A histidine on one of the target's helices sat at the centre of this site, with side chains from two binder helices gathered around it. The target was a globin domain-containing protein from Rhabditomorpha, and the binder was a 93-residue minibinder. All structures and binding effects described here were computed, not measured.

Target sequence: MSGRRTSTTLIPLTQAQIHLVRALWRQIYTSKGPTVIGTSMYHRLCFKCPEVKEQIRRVQLPSKFQHHDSFVKAHCKAIGELIDQVVDSLDNLDNMTSELIRIGKVHALLLRGELTGKLWNMVAETFIDCTLEWGDRRCRSETVRKAWALIVAFVIEKIKLAETNAADATINASYRCVVVSFD

Starting binder: MTDEEEEKLIIKEAVEKLSREEAKKILEFARKYGIDPEDDEYEEKLEEAGITEKQREGLLQLQAFAILKKFKNPGLTNEEIIEEFEKALEKER

Computed backbone of the complex, before any changes:
Amino acid sequence: MSGRRTSTTLIPLTQAQIHLVRALWRQIYTSKGPTVIGTSMYHRLCFKCPEVKEQIRRVQLPSKFQHHDSFVKAHCKAIGELIDQVVDSLDNLDNMTSELIRIGKVHALLLRGELTGKLWNMVAETFIDCTLEWGDRRCRSETVRKAWALIVAFVIEKIKLAETNAADATINASYRCVVVSFD
Amino acid sequence: MTDEEEEKLIIKEAVEKLSREEAKKILEFARKYGIDPEDDEYEEKLEEAGITEKQREGLLQLQAFAILKKFKNPGLTNEEIIEEFEKALEKER
């Protein structure tokens, strides 16, 4: 059997880990909703790295948004919804690969400077920290923490694949960027 | 997947992994020590009871089932959840 070492090495979740993550995430998602989840992540990320806030303010607004506050709120909602889609796909995370690469391509086009290289690791770290704050004691168990680490590593790996292909894939139009950001 | 579909999948997987005797053993363990996540003392109790790796996975699936059940009905006790899990296993067999 020929090995494709780069595509599947980060998904060794057990059935129990999948069910625990889904159940615990269900509580968080239903209680807070995608906008609150994404906003909490955004604020924490911006605290760690103020350049993130600056780069988002420079994004060309799609025509349906009159000001950046509305855009940021919609982007935060899209972040929460993406996490929910990933959790819903835990039994077959490869279903998310095309979407995650597409998200990475849009961000690689829009991000400037050295932020591109370190953004996704900070996003991963920020998400893990947020889940520890939101959940009960079970969210902080070693089993659940390891599961989230594996999930986030997969997501970030796929998003980062776009960085190596950014020159090959010209992503068209700033409002497509907003649609992808909602994703 | 709905919560109900997730619960059913948990039950189906548990029936596929565990015999009646193995399932009864983990439910007795859960009645005695609770449906709690891992800690140092918990690991010692698992070893003393002779809980196998498959049974440890079953206990984690019971934890997921409990979370989903309490989400729908926060007033459920651990014993009520264990009884529902046990009944669901028997129904699936």

That histidine was H19. At the start, binder helix 1 met it through E6, L9, I10 and E13, and also reached the target's R22 and R26. Binder helix 4 lay along the target from T14 to T30, while D36, in a binder loop, paired with the target's R137. Each round mutated the working design, meaning the best binder up to that point.

## Round 1: D3N

The model said D3N strengthened the interface, and the variant became the working design. On helix 1, the aspartate's salt bridge and packing with target R26 gave way to a hydrogen bond from asparagine. R26 also gained a salt bridge to binder E6 and a hydrogen bond to the binder's M1 backbone, so removing one acid may have freed it for other partners. Further along, binder E13 gained a hydrogen bond to target Q15.

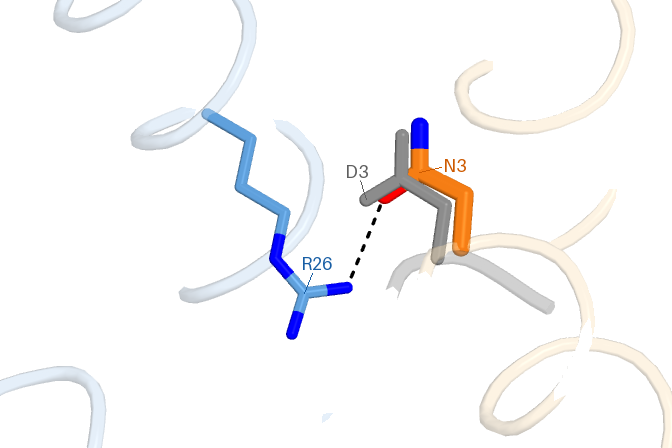
D3N beside target R26, with the old side chain in gray, the new one in orange and the target residue in blue. In every panel, a dashed line is a polar contact in that particular model; the text counts only contacts that most of the models share.

## Round 2: K17I

The K17I variant was expected to bind far more weakly than the working design. The helix 1 lysine had hydrogen-bonded to target Q15. Isoleucine, shorter and without a polar tip, kept no steady contact, which probably accounted for the loss.

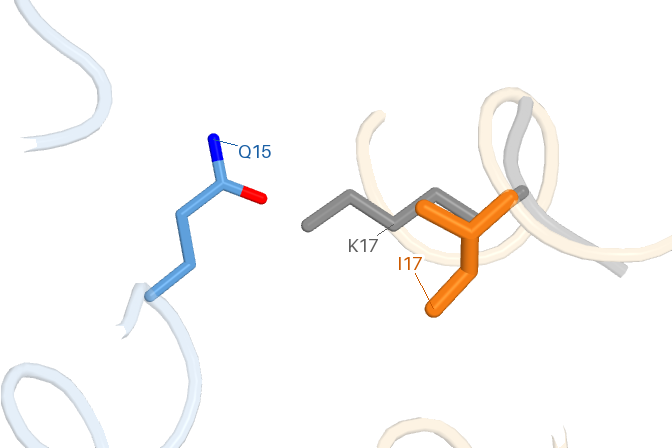
K17I with target Q15.

## Round 3: L9K

L9K was logged with much worse predicted affinity. Like leucine, the lysine on helix 1 rested against target H19. It added a salt bridge to target D91 but brought its positive charge close to R22, and the salt bridges from binder E6 to R26 and binder D36 to R138 disappeared. These costs seemingly outweighed the new pairing.

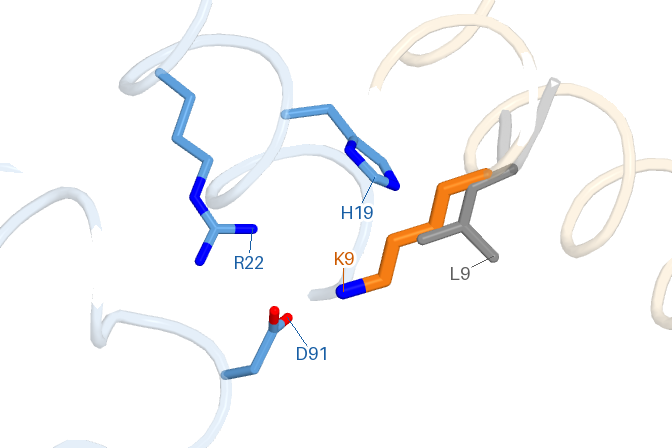
L9K among target H19, R22 and D91.

## Round 4: Q61I

With Q61I, the modelled binder held the target far less tightly. Both side chains lay against target A16 from helix 4, so the local contacts did not explain the drop. The losses appeared on helix 1, where binder N3 and E6 gave up their bonds to target R26.

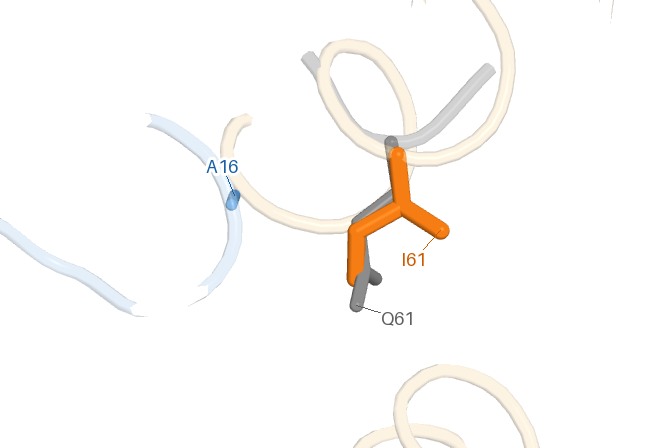
Q61I next to target A16.

## Round 5: E38Q+E57H

Predicted affinity for E38Q+E57H went down sharply. In the binder loop, Q38 still touched target R137 but, being neutral, lost the salt bridge. On helix 4, H57 stayed against target T14 without the glutamate's hydrogen bond or its contact with A16. Either mutation could have been responsible.

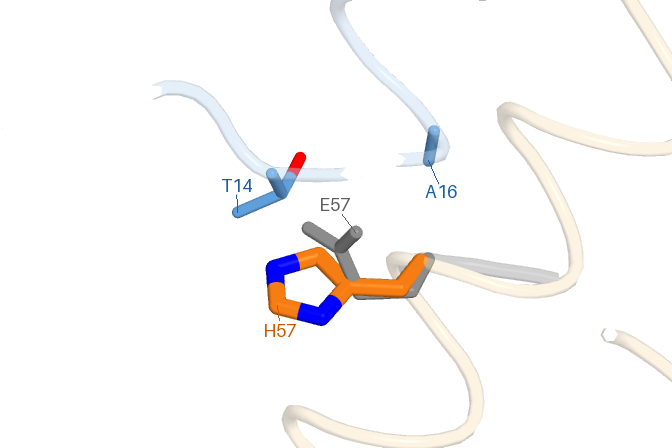
E57H with target T14 and A16.

## Round 6: E6Y

According to the model, E6Y greatly weakened the interface. The helix 1 glutamate had hydrogen-bonded to target H19 and formed salt bridges with R22 and R26, which neutral tyrosine could not reproduce. The variant could not be placed reliably on the target, leaving its contacts unknown.

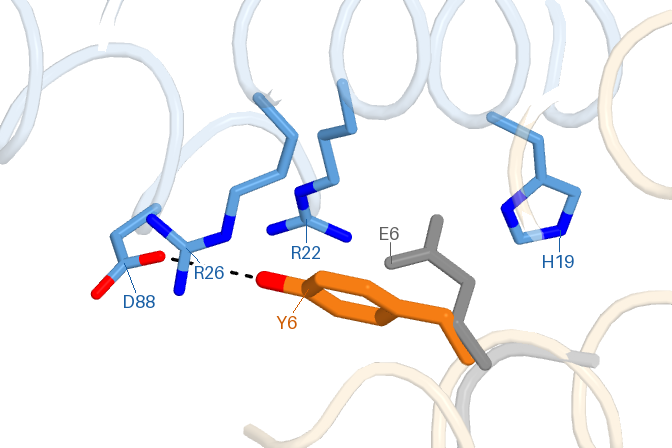
E6Y with target H19, R22, R26 and D88.

## Round 7: E6Q+E57N

E6Q+E57N was predicted to show much weaker binding than the working design. Binder Q6 hydrogen-bonded to the backbone of target H19 and leaned on R22, but the salt bridges were gone. The shorter N57 only grazed target T14 and A16. Lost charge and lost reach were both plausible causes, and this round could not separate them.

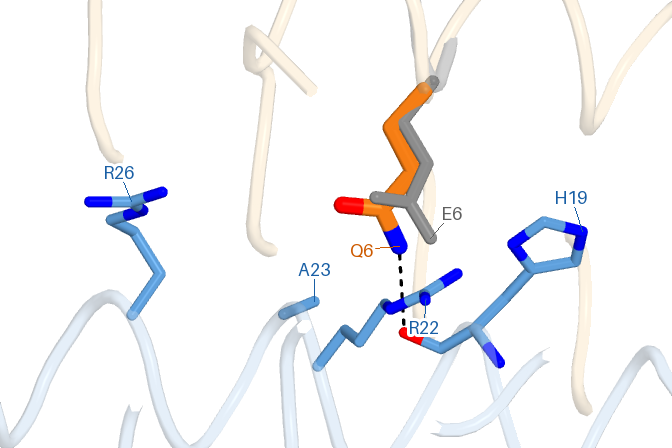
E6Q near target H19, R22, A23 and R26.

## Round 8: E13D

For E13D, computed affinity worsened. Aspartate kept the charge and the hydrogen bond to target H19 but lost contact with Q15, presumably because it was one carbon shorter. On the same helix, binder E6 lost its packing against H19 and its salt bridge to R26.

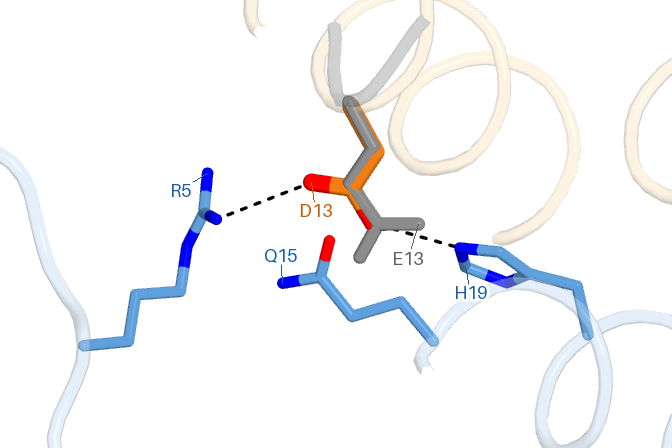
E13D with target R5, Q15 and H19, the old binder laid onto the new pose.

## Round 9: E6R+D36H

With E6R+D36H, the binder appeared far less tightly bound in the prediction, and its pose shifted. Both acids had faced target arginines: E6 paired with R22 and R26, and D36 with R137 and R138. Now R6 reached target L110 and E114, while H36 merely brushed V179. Losing the charge match at these basic patches probably displaced the binder, though neither mutation was tested alone.

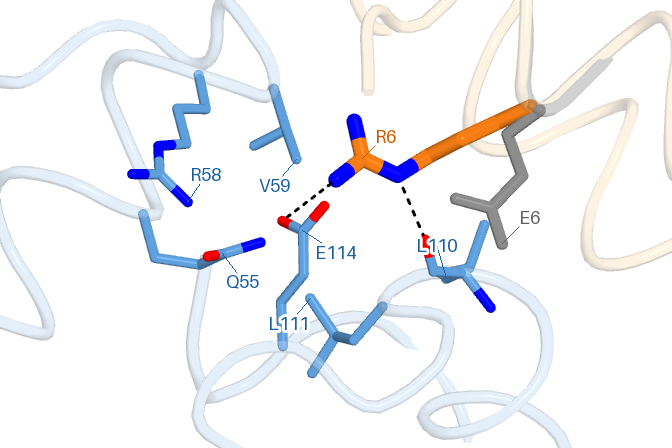
E6R with target residues including L110, L111 and E114, the old binder laid onto the new pose.

## Round 10: E6Y+F71L

Predicted affinity for E6Y+F71L went up, and both mutations joined D3N in the working design. In place of the glutamate's salt bridges, Y6 lay against target R22 and R26, as aromatic rings often do with arginines, and hydrogen-bonded to target D88. The binder's M1 backbone switched from R26 to D88. On helix 4, L71 kept the phenylalanine's contacts with target R26 and Q27 but no longer reached T30.

Since E6Y alone had fared badly, the tyrosine seemed to depend on F71L. Perhaps the smaller leucine made room around R26, but F71L was never tried by itself.

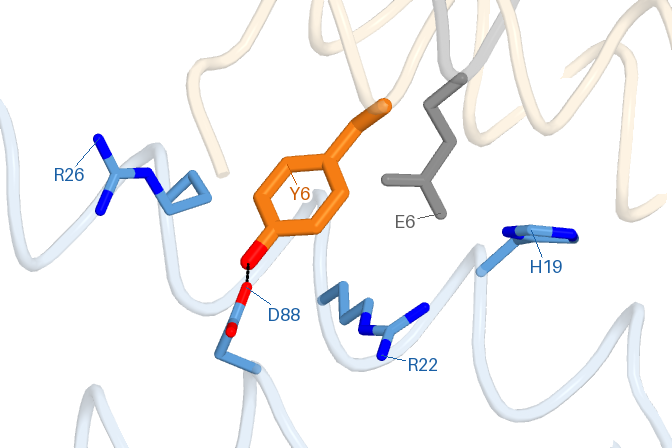
E6Y amid target H19, R22, R26 and D88.

## Round 11: L9K+P37L

The model indicated that L9K+P37L weakened the interface severely. As in round 3, binder K9 paired with target D91 while sitting close to the positive R22. Binder E13 also ended up near the like-charged D91 and stopped packing against H19. In the loop, P37 had only skimmed target R137, and L37 made no lasting contact. The earlier result made L9K the likelier cause, without clearing P37L.

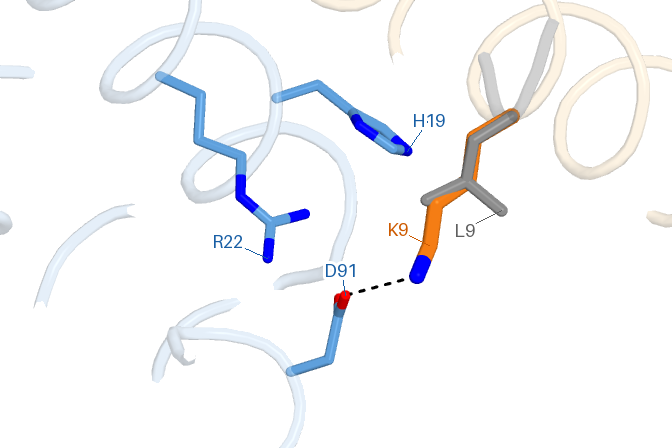
L9K beside target H19, R22 and D91.

## Round 12: Y6L+I67Y

Much weaker binding was expected for Y6L+I67Y than for the working design, and no trustworthy pose emerged. Leucine could not supply the hydrogen bond from Y6 to target D88. On helix 4, I67 had nestled among target A23, L24, Q27 and R138, where tyrosine may have been too bulky. Each mutation's share was unclear.

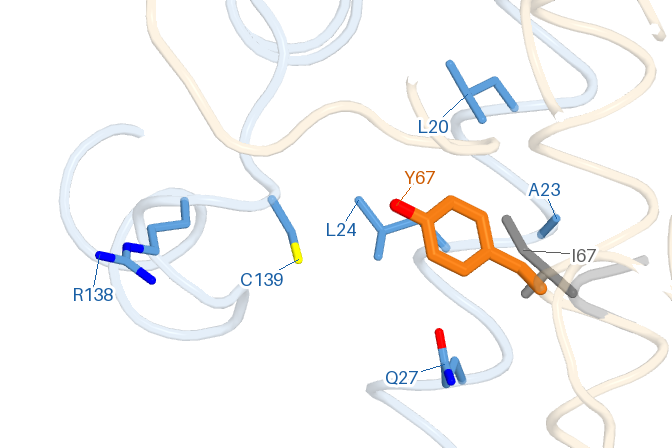
I67Y with target L20, A23, L24, Q27, R138 and C139.

## Round 13: E57G

E57G was logged, and predicted affinity worsened greatly. The glutamate had hydrogen-bonded to target T14 and rested against T14 and A16, whereas glycine scarcely reached A16. New packing of binder Q61 on H19 and binder L68 on R26 evidently did not compensate. Glycine may also have loosened helix 4.

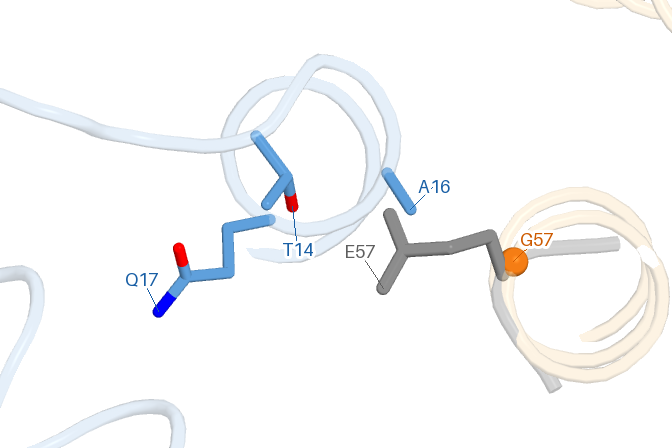
E57G near target T14, A16 and Q17.

## Round 14: I67Y

With I67Y alone, the binder was predicted to hold the target much less tightly, again without a dependable pose. This mutation was therefore damaging even with Y6 retained. The likely reason was that the space between target A23, L24, Q27 and R138 fitted isoleucine but not a large ring with a polar tip.

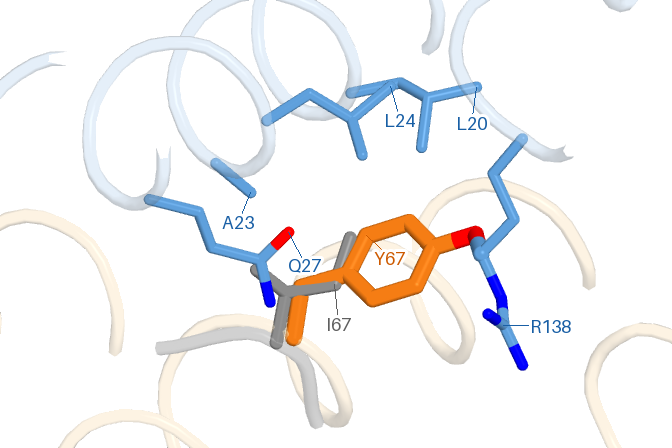
I67Y among target L20, A23, L24, Q27 and R138.

## Round 15: E57D+L60E

Predicted affinity for E57D+L60E fell steeply, and the binder's placement was uncertain. Both mutations lay on helix 4. Aspartate may have been too short to reach target T14, while L60E put a charge where leucine had covered the nonpolar A16. Their effects could not be told apart.

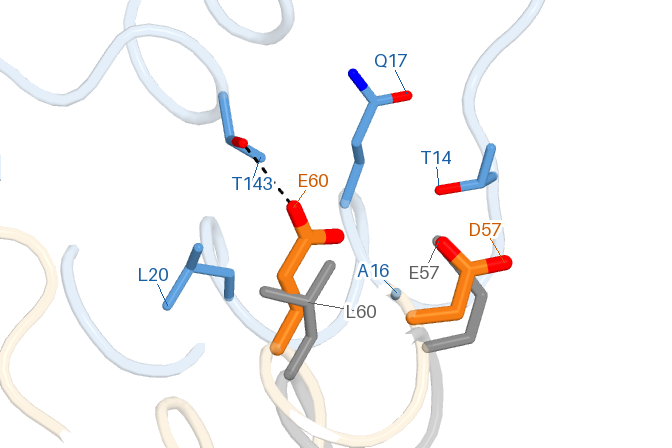
L60E and E57D with target T14, A16, Q17, L20 and T143.

## The final design

The best design overall came from round 10 and carried D3N+E6Y+F71L. It was predicted to bind far better than the starting binder, with a confidently modelled interface.

Final binder: MTNEEYEKLIIKEAVEKLSREEAKKILEFARKYGIDPEDDEYEEKLEEAGITEKQREGLLQLQAFAILKKLKNPGLTNEEIIEEFEKALEKER

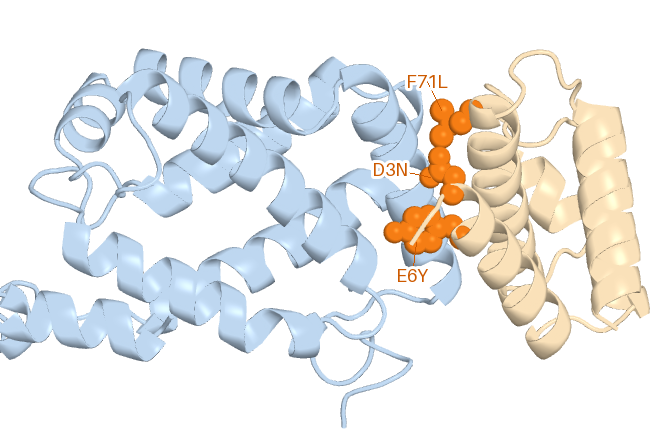
The final complex, with the target in pale blue, the binder in pale orange and the side chains that differ from the start as orange spheres.

## What the target wanted

Around target R22 and R26, the predictions favored a neutral asparagine at binder position 3 and tyrosine at 6, the latter only alongside leucine at 71. With F71 in place, every variant that replaced E6 did worse. Target H19 was covered by the binder's nonpolar L9, I10 and A64 and hydrogen-bonded by E13.

Long polar side chains were favored at binder positions 13, 17 and 57, where glutamate, lysine and glutamate reached target H19, Q15 and T14, respectively. Glutamine was preferred to isoleucine at 61, and isoleucine to tyrosine at 67. The binder's acidic D36 and E38 suited the R137 and R138 patch, and its nonpolar L60 suited A16, although these positions were changed only in double mutants.

The predictions argued against a positive charge at binder position 9, a bulky ring at 67, and shortening the side chains that reached polar partners. They also cautioned against judging a mutation from a single background, because tyrosine at 6 was disfavored with F71 and favored with L71.